Side-chain swaps in a nanobody against an Atribacteria nucleotidyltransferase domain protein

The target was a nucleotidyltransferase domain-containing protein from Atribacteria.

Target sequence: MTKTAKDLTQEELKKFKESYRQRIIQQDLNLKKRFDEAWRVAQEAAQVLYKNYQATKVQVFGSLLDRSRFHLWSDIDLAVWGIPDDIYLRAYGAMIDFHPHFKIDLINPYDCSPLLREIIQKEGVEIK

Starting nanobody, numbered sequentially along the chain: QVQLQESGGGLVQAGESLRLSCAASGGTYDVYLMGWFRQAPGKEREFVASINLPAGLTYAMDFVKGRFTISRDNSKNTLYLQMNSLKPEDTAVYYCAAGRTLRRIKSAESYNYWGQGTQVTVSS

The two are predicted to dock like this:
Amino acid sequence: MTKTAKDLTQEELKKFKESYRQRIIQQDLNLKKRFDEAWRVAQEAAQVLYKNYQATKVQVFGSLLDRSRFHLWSDIDLAVWGIPDDIYLRAYGAMIDFHPHFKIDLINPYDCSPLLREIIQKEGVEIK
Amino acid sequence: QVQLQESGGGLVQAGESLRLSCAASGGTYDVYLMGWFRQAPGKEREFVASINLPAGLTYAMDFVKGRFTISRDNSKNTLYLQMNSLKPEDTAVYYCAAGRTLRRIKSAESYNYWGQGTQVTVSS
Repeated sequence: MTKTAKDLTQEELKKFKESYRQRIIQQDLNLKKRFDEAWRVAQEAAQVLYKNYQATKVQVFGSLLDRSRFHLWSDIDLAVWGIPDDIYLRAYGAMIDFHPHFKIDLINPYDCSPLLREIIQKEGVEIK
Repeated sequence: QVQLQESGGGLVQAGESLRLSCAASGGTYDVYLMGWFRQAPGKEREFVASINLPAGLTYAMDFVKGRFTISRDNSKNTLYLQMNSLKPEDTAVYYCAAGRTLRRIKSAESYNYWGQGTQVTVSS
């Protein structure tokens, strides 16, 4: 005599639903912590750009401006002004290797589409 | 739902200081931007200052820069506006606001929650 599939499914469903709910809660908590850490990393990266690469302005844009658009694989999007052409690639390389858990996408507003440049101007948040 | 309550407004003479407070309560988990707006009689509501909560970054408009300082006490979930060297043109209702986005920090549309306002009157 086997238990009916309905009896096992009902109790197993209750346990799976509770386990799933706990995972969703924990995933959201982890993502919030990652969002807050991403802002710290962005500030540290901006300081390196100012101190070591002669940046005159650094802005955050993209999903870091909106927690609801931020997910586990979101990049840190930085726009930068004032870095001399002859050292820009070194700054870019430093940002690629800046942090083991966050990908920093460094954008030169003078070397991107006019549409992206306008978005950066309109929405960018300066880090000082 | 987030509820904001301002306090600390009043009547002062030019050159004096006031400190506005804004107590935040309710579901503040997803609030990432807080700020102050003001509205003088017959004028549109205007942005004064904001703080980016994840980073602690502050911004203030040039017309108050050096005189007003925005700050936050995380332990009390309270936003402050320290207003020094007050001028008659600072006379307005001051509103505390909170937002779920860090985009367009000067735009009232970026702020989802608003307090009732507190009156600041600066006489000569």

All structures and binding outcomes here were predicted by a computer model, and none was measured.

The first trial swapped the nanobody's Leu102, in CDR3, to Ile, which scored below the starting design. Leucine had rested against the target's Trp39 and Leu65, and its backbone had hydrogen-bonded to the backbone of Leu65. With isoleucine the model could not place the nanobody reliably. These hydrophobic residues are the same size, but isoleucine branches next to the backbone, so shape may have mattered. The starting design remained the current lead.

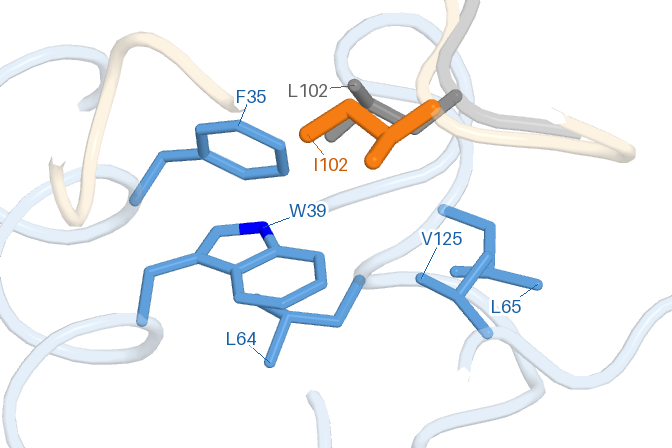
Leu102 to Ile beside the target's Phe35, Trp39, Leu64, Leu65 and Val125, with the old side chain gray, the new one orange and target residues blue. Here and below, any dashes link polar atoms that lie close in one sampled model; the text goes by what most predictions agree on, which may be fewer bonds.

The second trial changed the same Leu102 to Phe and was predicted to destabilize the complex. Again there was no dependable binding geometry to inspect. An aromatic ring could in principle suit the target's Trp39, but it is broader and more rigid than leucine. Hydrophobic character alone seemed insufficient here, and leucine stayed.

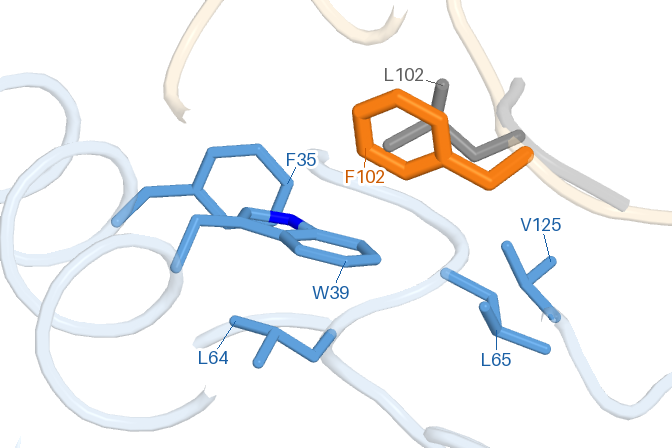
Leu102 to Phe, with the target's Phe35, Trp39, Leu64, Leu65 and Val125.

In the third trial, Pro54 to Tyr in CDR2 was predicted to be severely damaging. Proline's compact ring had lain against the target's Trp39, whereas the variant's position on the target was uncertain. Tyrosine adds bulk and removes proline's restraint on the loop backbone, and either could have disturbed the fit. The swap was dropped.

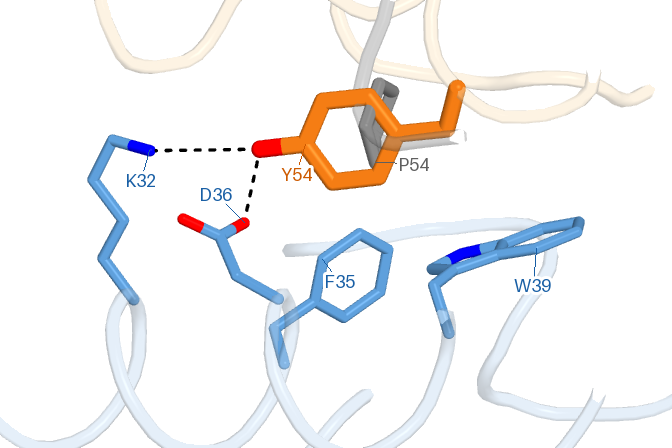
Pro54 to Tyr near the target's Lys32, Phe35, Asp36 and Trp39.

The fourth trial took Tyr32, in CDR1, to Asn and scored about level with the current lead. The tyrosine had hydrogen-bonded to the target's Lys32 and Arg67 while leaning on Phe35 and Arg67. The shorter asparagine only grazed those last residues. Elsewhere, the nanobody's Pro54 reached the target's Phe35, and Ala55 gained a backbone hydrogen bond with the target's Gln43, which may have offset the loss. Asparagine was not carried forward.

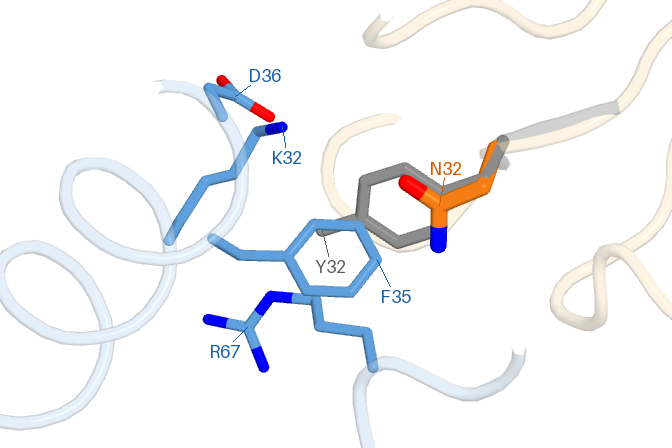
Tyr32 to Asn among the target's Lys32, Phe35, Asp36 and Arg67.

Tyr32 to Arg, the fifth trial, scored far below the current lead. No trustworthy arrangement of the complex emerged. Tyrosine's hydrogen-bond partners, the target's Lys32 and Arg67, are both positively charged, so repulsion of the incoming arginine was a plausible cause. Tyrosine was retained.

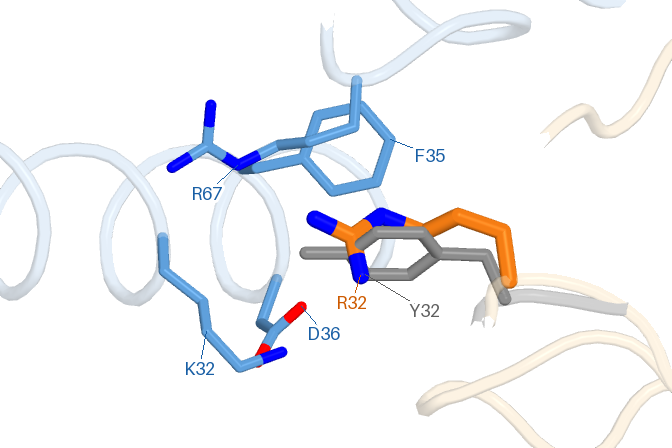
Tyr32 to Arg, laid onto the earlier design's pose, with the target's Lys32, Phe35, Asp36 and Arg67.

The sixth trial, Thr101 to Val in CDR3, was predicted to stabilize the complex. Threonine had hydrogen-bonded to the backbone of the target's Leu65. Valine, which has nearly the same shape but a methyl in place of the hydroxyl, gave up that bond and settled against the target's loop residue Asp66. The nanobody's Tyr59 also came into contact with the target's Val125. A hydrogen bond must repay the cost of taking its partners out of water, and this one may have been worth less than the new packing. The Val101 design became the current lead.

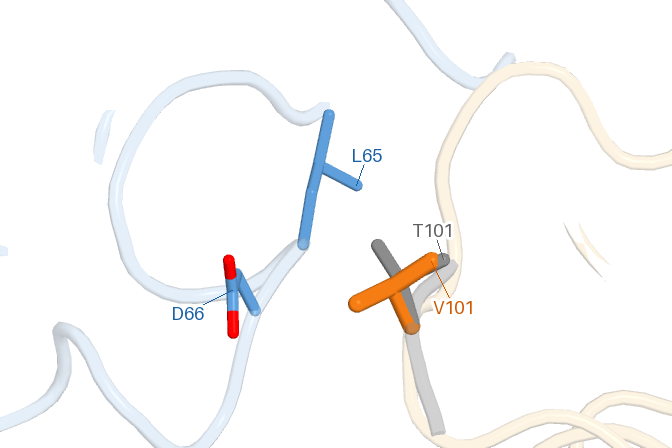
Thr101 to Val next to the target's Leu65 and Asp66.

Working from that design, the seventh trial swapped Leu57, in CDR2, to Asn, giving what was expected to be a weaker binder. In the current lead, leucine only brushed the target's Trp39 and Gln43. Asparagine instead hydrogen-bonded to the backbone of the target's Glu126 and lay along Ile127 and Lys128, and the nanobody's Asp30 gained a salt bridge to the target's Arg67. However, Tyr59 lost its contact with the target's Val125, which may have outweighed these additions. The swap was set aside.

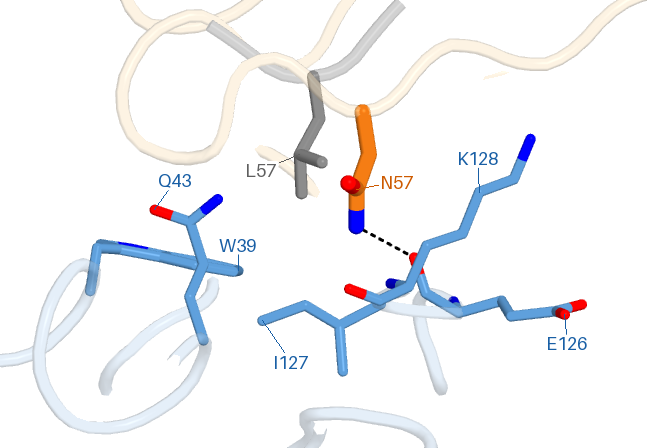
Leu57 to Asn, with the target's Trp39, Gln43, Glu126, Ile127 and Lys128.

The eighth trial returned to Leu102 to Phe, now alongside Val101, and was predicted to destabilize the complex greatly. Leucine here sat against the target's Phe35 as well as Trp39 and Leu65, with its backbone bond to Leu65 intact. Phenylalanine again left the placement unresolved, consistent with a hydrophobic site closely matched to leucine. The current lead stood.

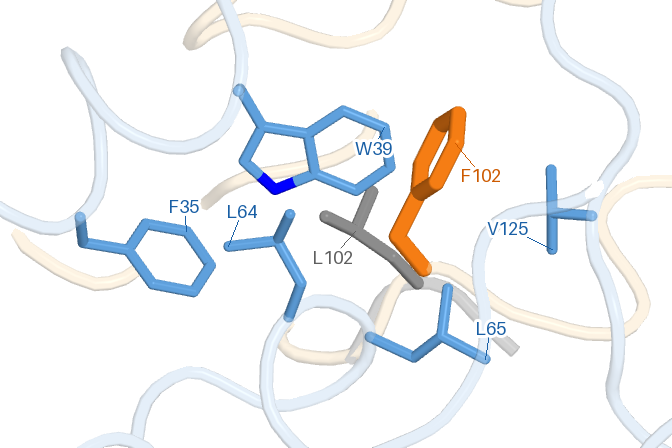
Leu102 to Phe in the Val101 design, near the target's Phe35, Trp39, Leu64, Leu65 and Val125.

Leu57 to Gln, in the ninth trial, was predicted to be tolerated, with no clear gain. Where leucine had skimmed the target's Trp39 and Gln43, glutamine ran along Ile127 and Lys128 and hydrogen-bonded to the backbone of Lys128. Unlike asparagine, it left Tyr59 against the target's Val125, perhaps because its longer side chain could reach the loop with less rearrangement. Leucine was kept.

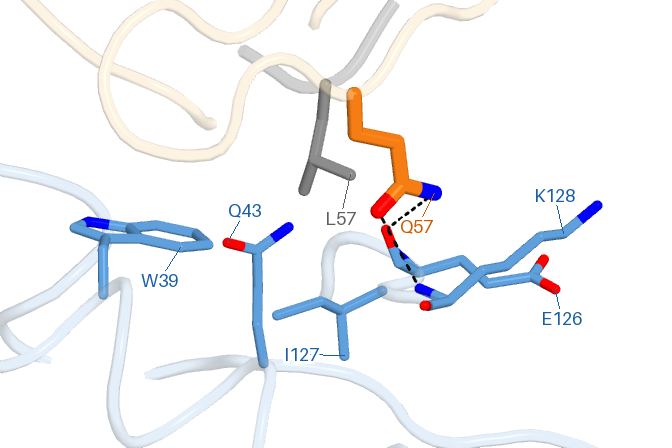
Leu57 to Gln, with the target's Trp39, Gln43, Glu126, Ile127 and Lys128.

The tenth trial repeated Tyr32 to Arg on the current lead, and the variant was expected to be a much weaker binder. Tyrosine still had its hydrogen bonds to the target's Lys32 and Arg67, and arginine once more yielded no credible docking. Charge repulsion remained a reasonable reading, and the swap was discarded.

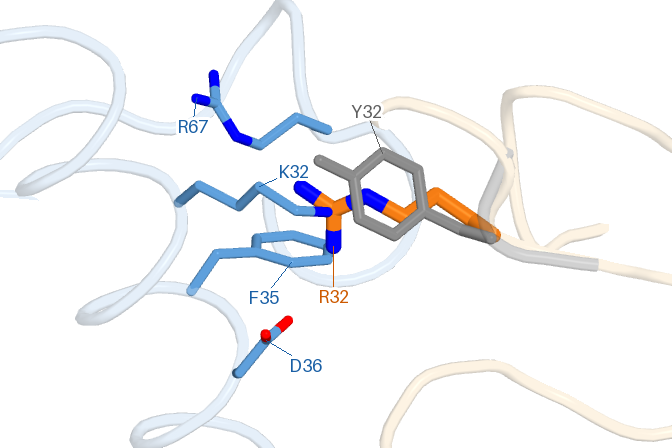
Tyr32 to Arg in the Val101 design, laid onto the earlier pose, with the target's Lys32, Phe35, Asp36 and Arg67.

In the eleventh trial, Tyr32 to Phe scored far below the current lead. The model could not settle on a complex, although only a hydroxyl had been removed. Phenylalanine cannot make tyrosine's side-chain hydrogen bonds to the target's Lys32 and Arg67. Yet asparagine had lost those bonds in the starting design without a net penalty, so the trouble may have been a bulky, wholly nonpolar group beside charged residues. Tyrosine stayed.

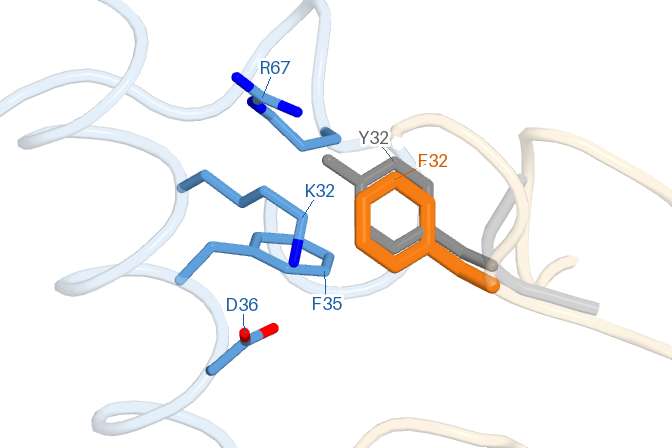
Tyr32 to Phe among the target's Lys32, Phe35, Asp36 and Arg67.

The twelfth trial, Tyr32 to Leu, was predicted to be damaging, though less so than phenylalanine. Leucine held on to the target's Phe35 but lost the hydrogen bonds and the contact with Arg67. The nanobody's Tyr29 moved against that arginine and lost its backbone hydrogen bond with the target's Lys32, while Arg103 formed a salt bridge with the target's Glu123. The smaller nonpolar residue appeared to satisfy only the hydrophobic part of a mixed site, and it was not adopted.

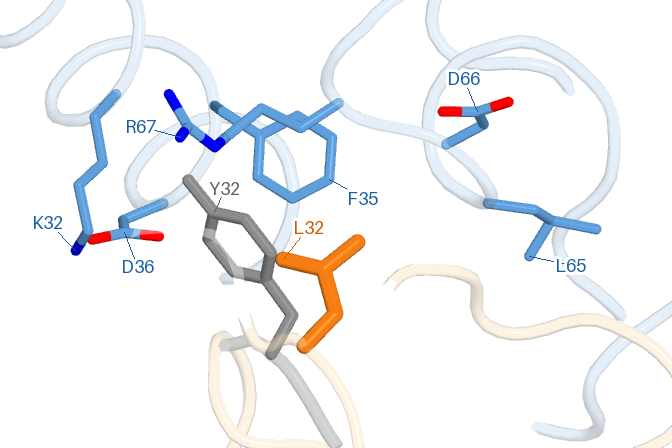
Tyr32 to Leu, with the target's Lys32, Phe35, Asp36, Leu65, Asp66 and Arg67.

Pro54 to Tyr was tried on the current lead in the thirteenth trial and was predicted to destabilize the complex severely. Proline now nestled against both Phe35 and Trp39 on the target's helix, while the tyrosine variant could not be positioned with any certainty. Bulk and loop shape both remained possible causes, and proline was retained.

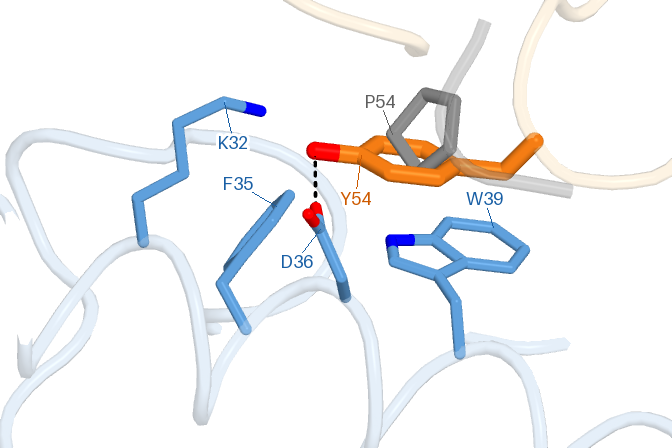
Pro54 to Tyr in the Val101 design, near the target's Lys32, Phe35, Asp36 and Trp39.

The fourteenth trial swapped Ala55, in CDR2, to Val, which was predicted to be advantageous. Alanine had reached only the target's Trp39, but valine also met Arg40 and Gln43 on the same helix. Those polar residues have hydrocarbon stems, so the added methyl groups probably filled spare room against them. The nanobody's Ile105 also gained contact with the target's Val125, while Tyr29 lost a hydrogen bond to the backbone of the target's Asp28. This design, carrying Val55 and Val101, became the current lead.

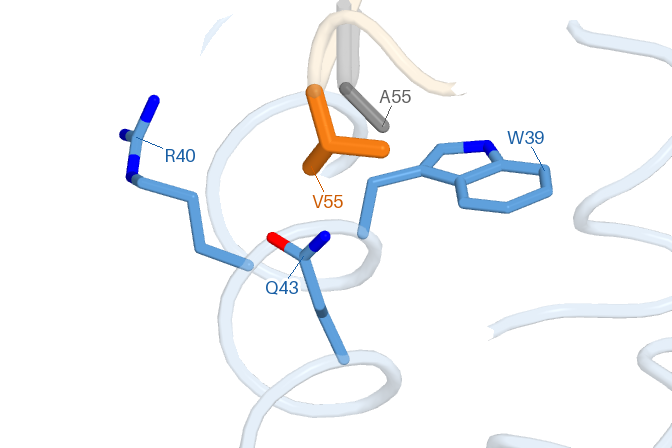
Ala55 to Val beside the target's Trp39, Arg40 and Gln43.

In the fifteenth trial, Ile105 to Leu in CDR3 left the predicted binding essentially unchanged. Both residues rested on the target's Val125, suggesting that this contact was less particular about branching than position 102. Isoleucine was kept.

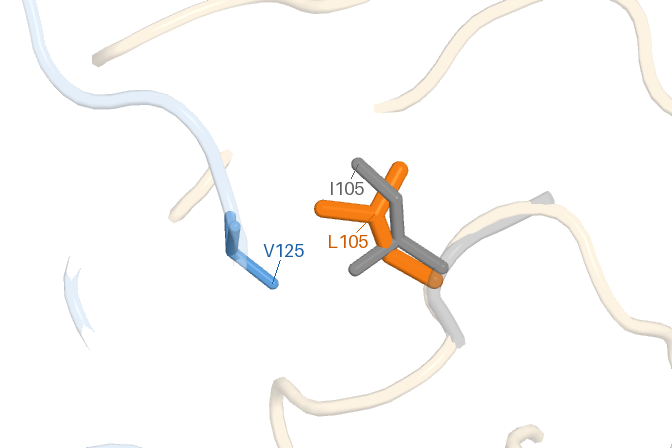
Ile105 to Leu next to the target's Val125.

The best design overall combined Thr101 to Val with Ala55 to Val. It scored far above the starting nanobody, although its predicted interface was only moderately confident.

Final sequence: QVQLQESGGGLVQAGESLRLSCAASGGTYDVYLMGWFRQAPGKEREFVASINLPVGLTYAMDFVKGRFTISRDNSKNTLYLQMNSLKPEDTAVYYCAAGRVLRRIKSAESYNYWGQGTQVTVSS

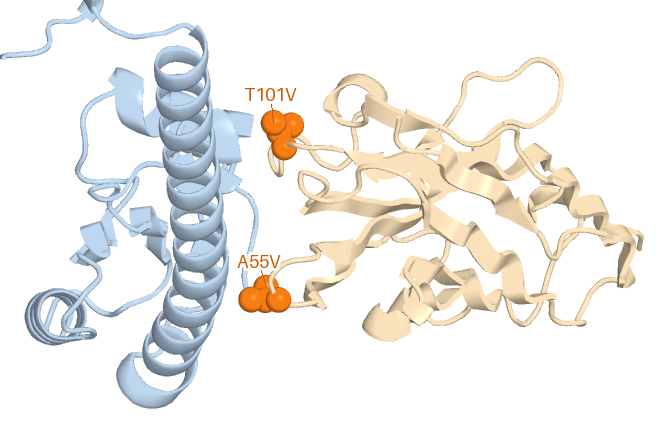
The final complex, with the target pale blue, the nanobody pale orange and the side chains that differ from the start as orange spheres.

The predictions favored close nonpolar packing around the target's Phe35, Trp39 and Leu65. On the nanobody, that meant leucine at 102 with its backbone bond to Leu65, proline at 54, and valine at both 55 and 101. Near the target's Lys32 and Arg67, they favored a neutral, polar residue at nanobody position 32, with tyrosine kept and asparagine comparable in the starting design. The nanobody's Tyr29, Tyr59 and Arg103 also contributed contacts but were never varied. Toward the target's Val125 to Lys128 loop there was more latitude, with leucine or glutamine at 57 and isoleucine or leucine at 105. The predictions argued against tyrosine at 54, isoleucine or phenylalanine at 102, asparagine at 57, and a positive or purely nonpolar side chain at 32.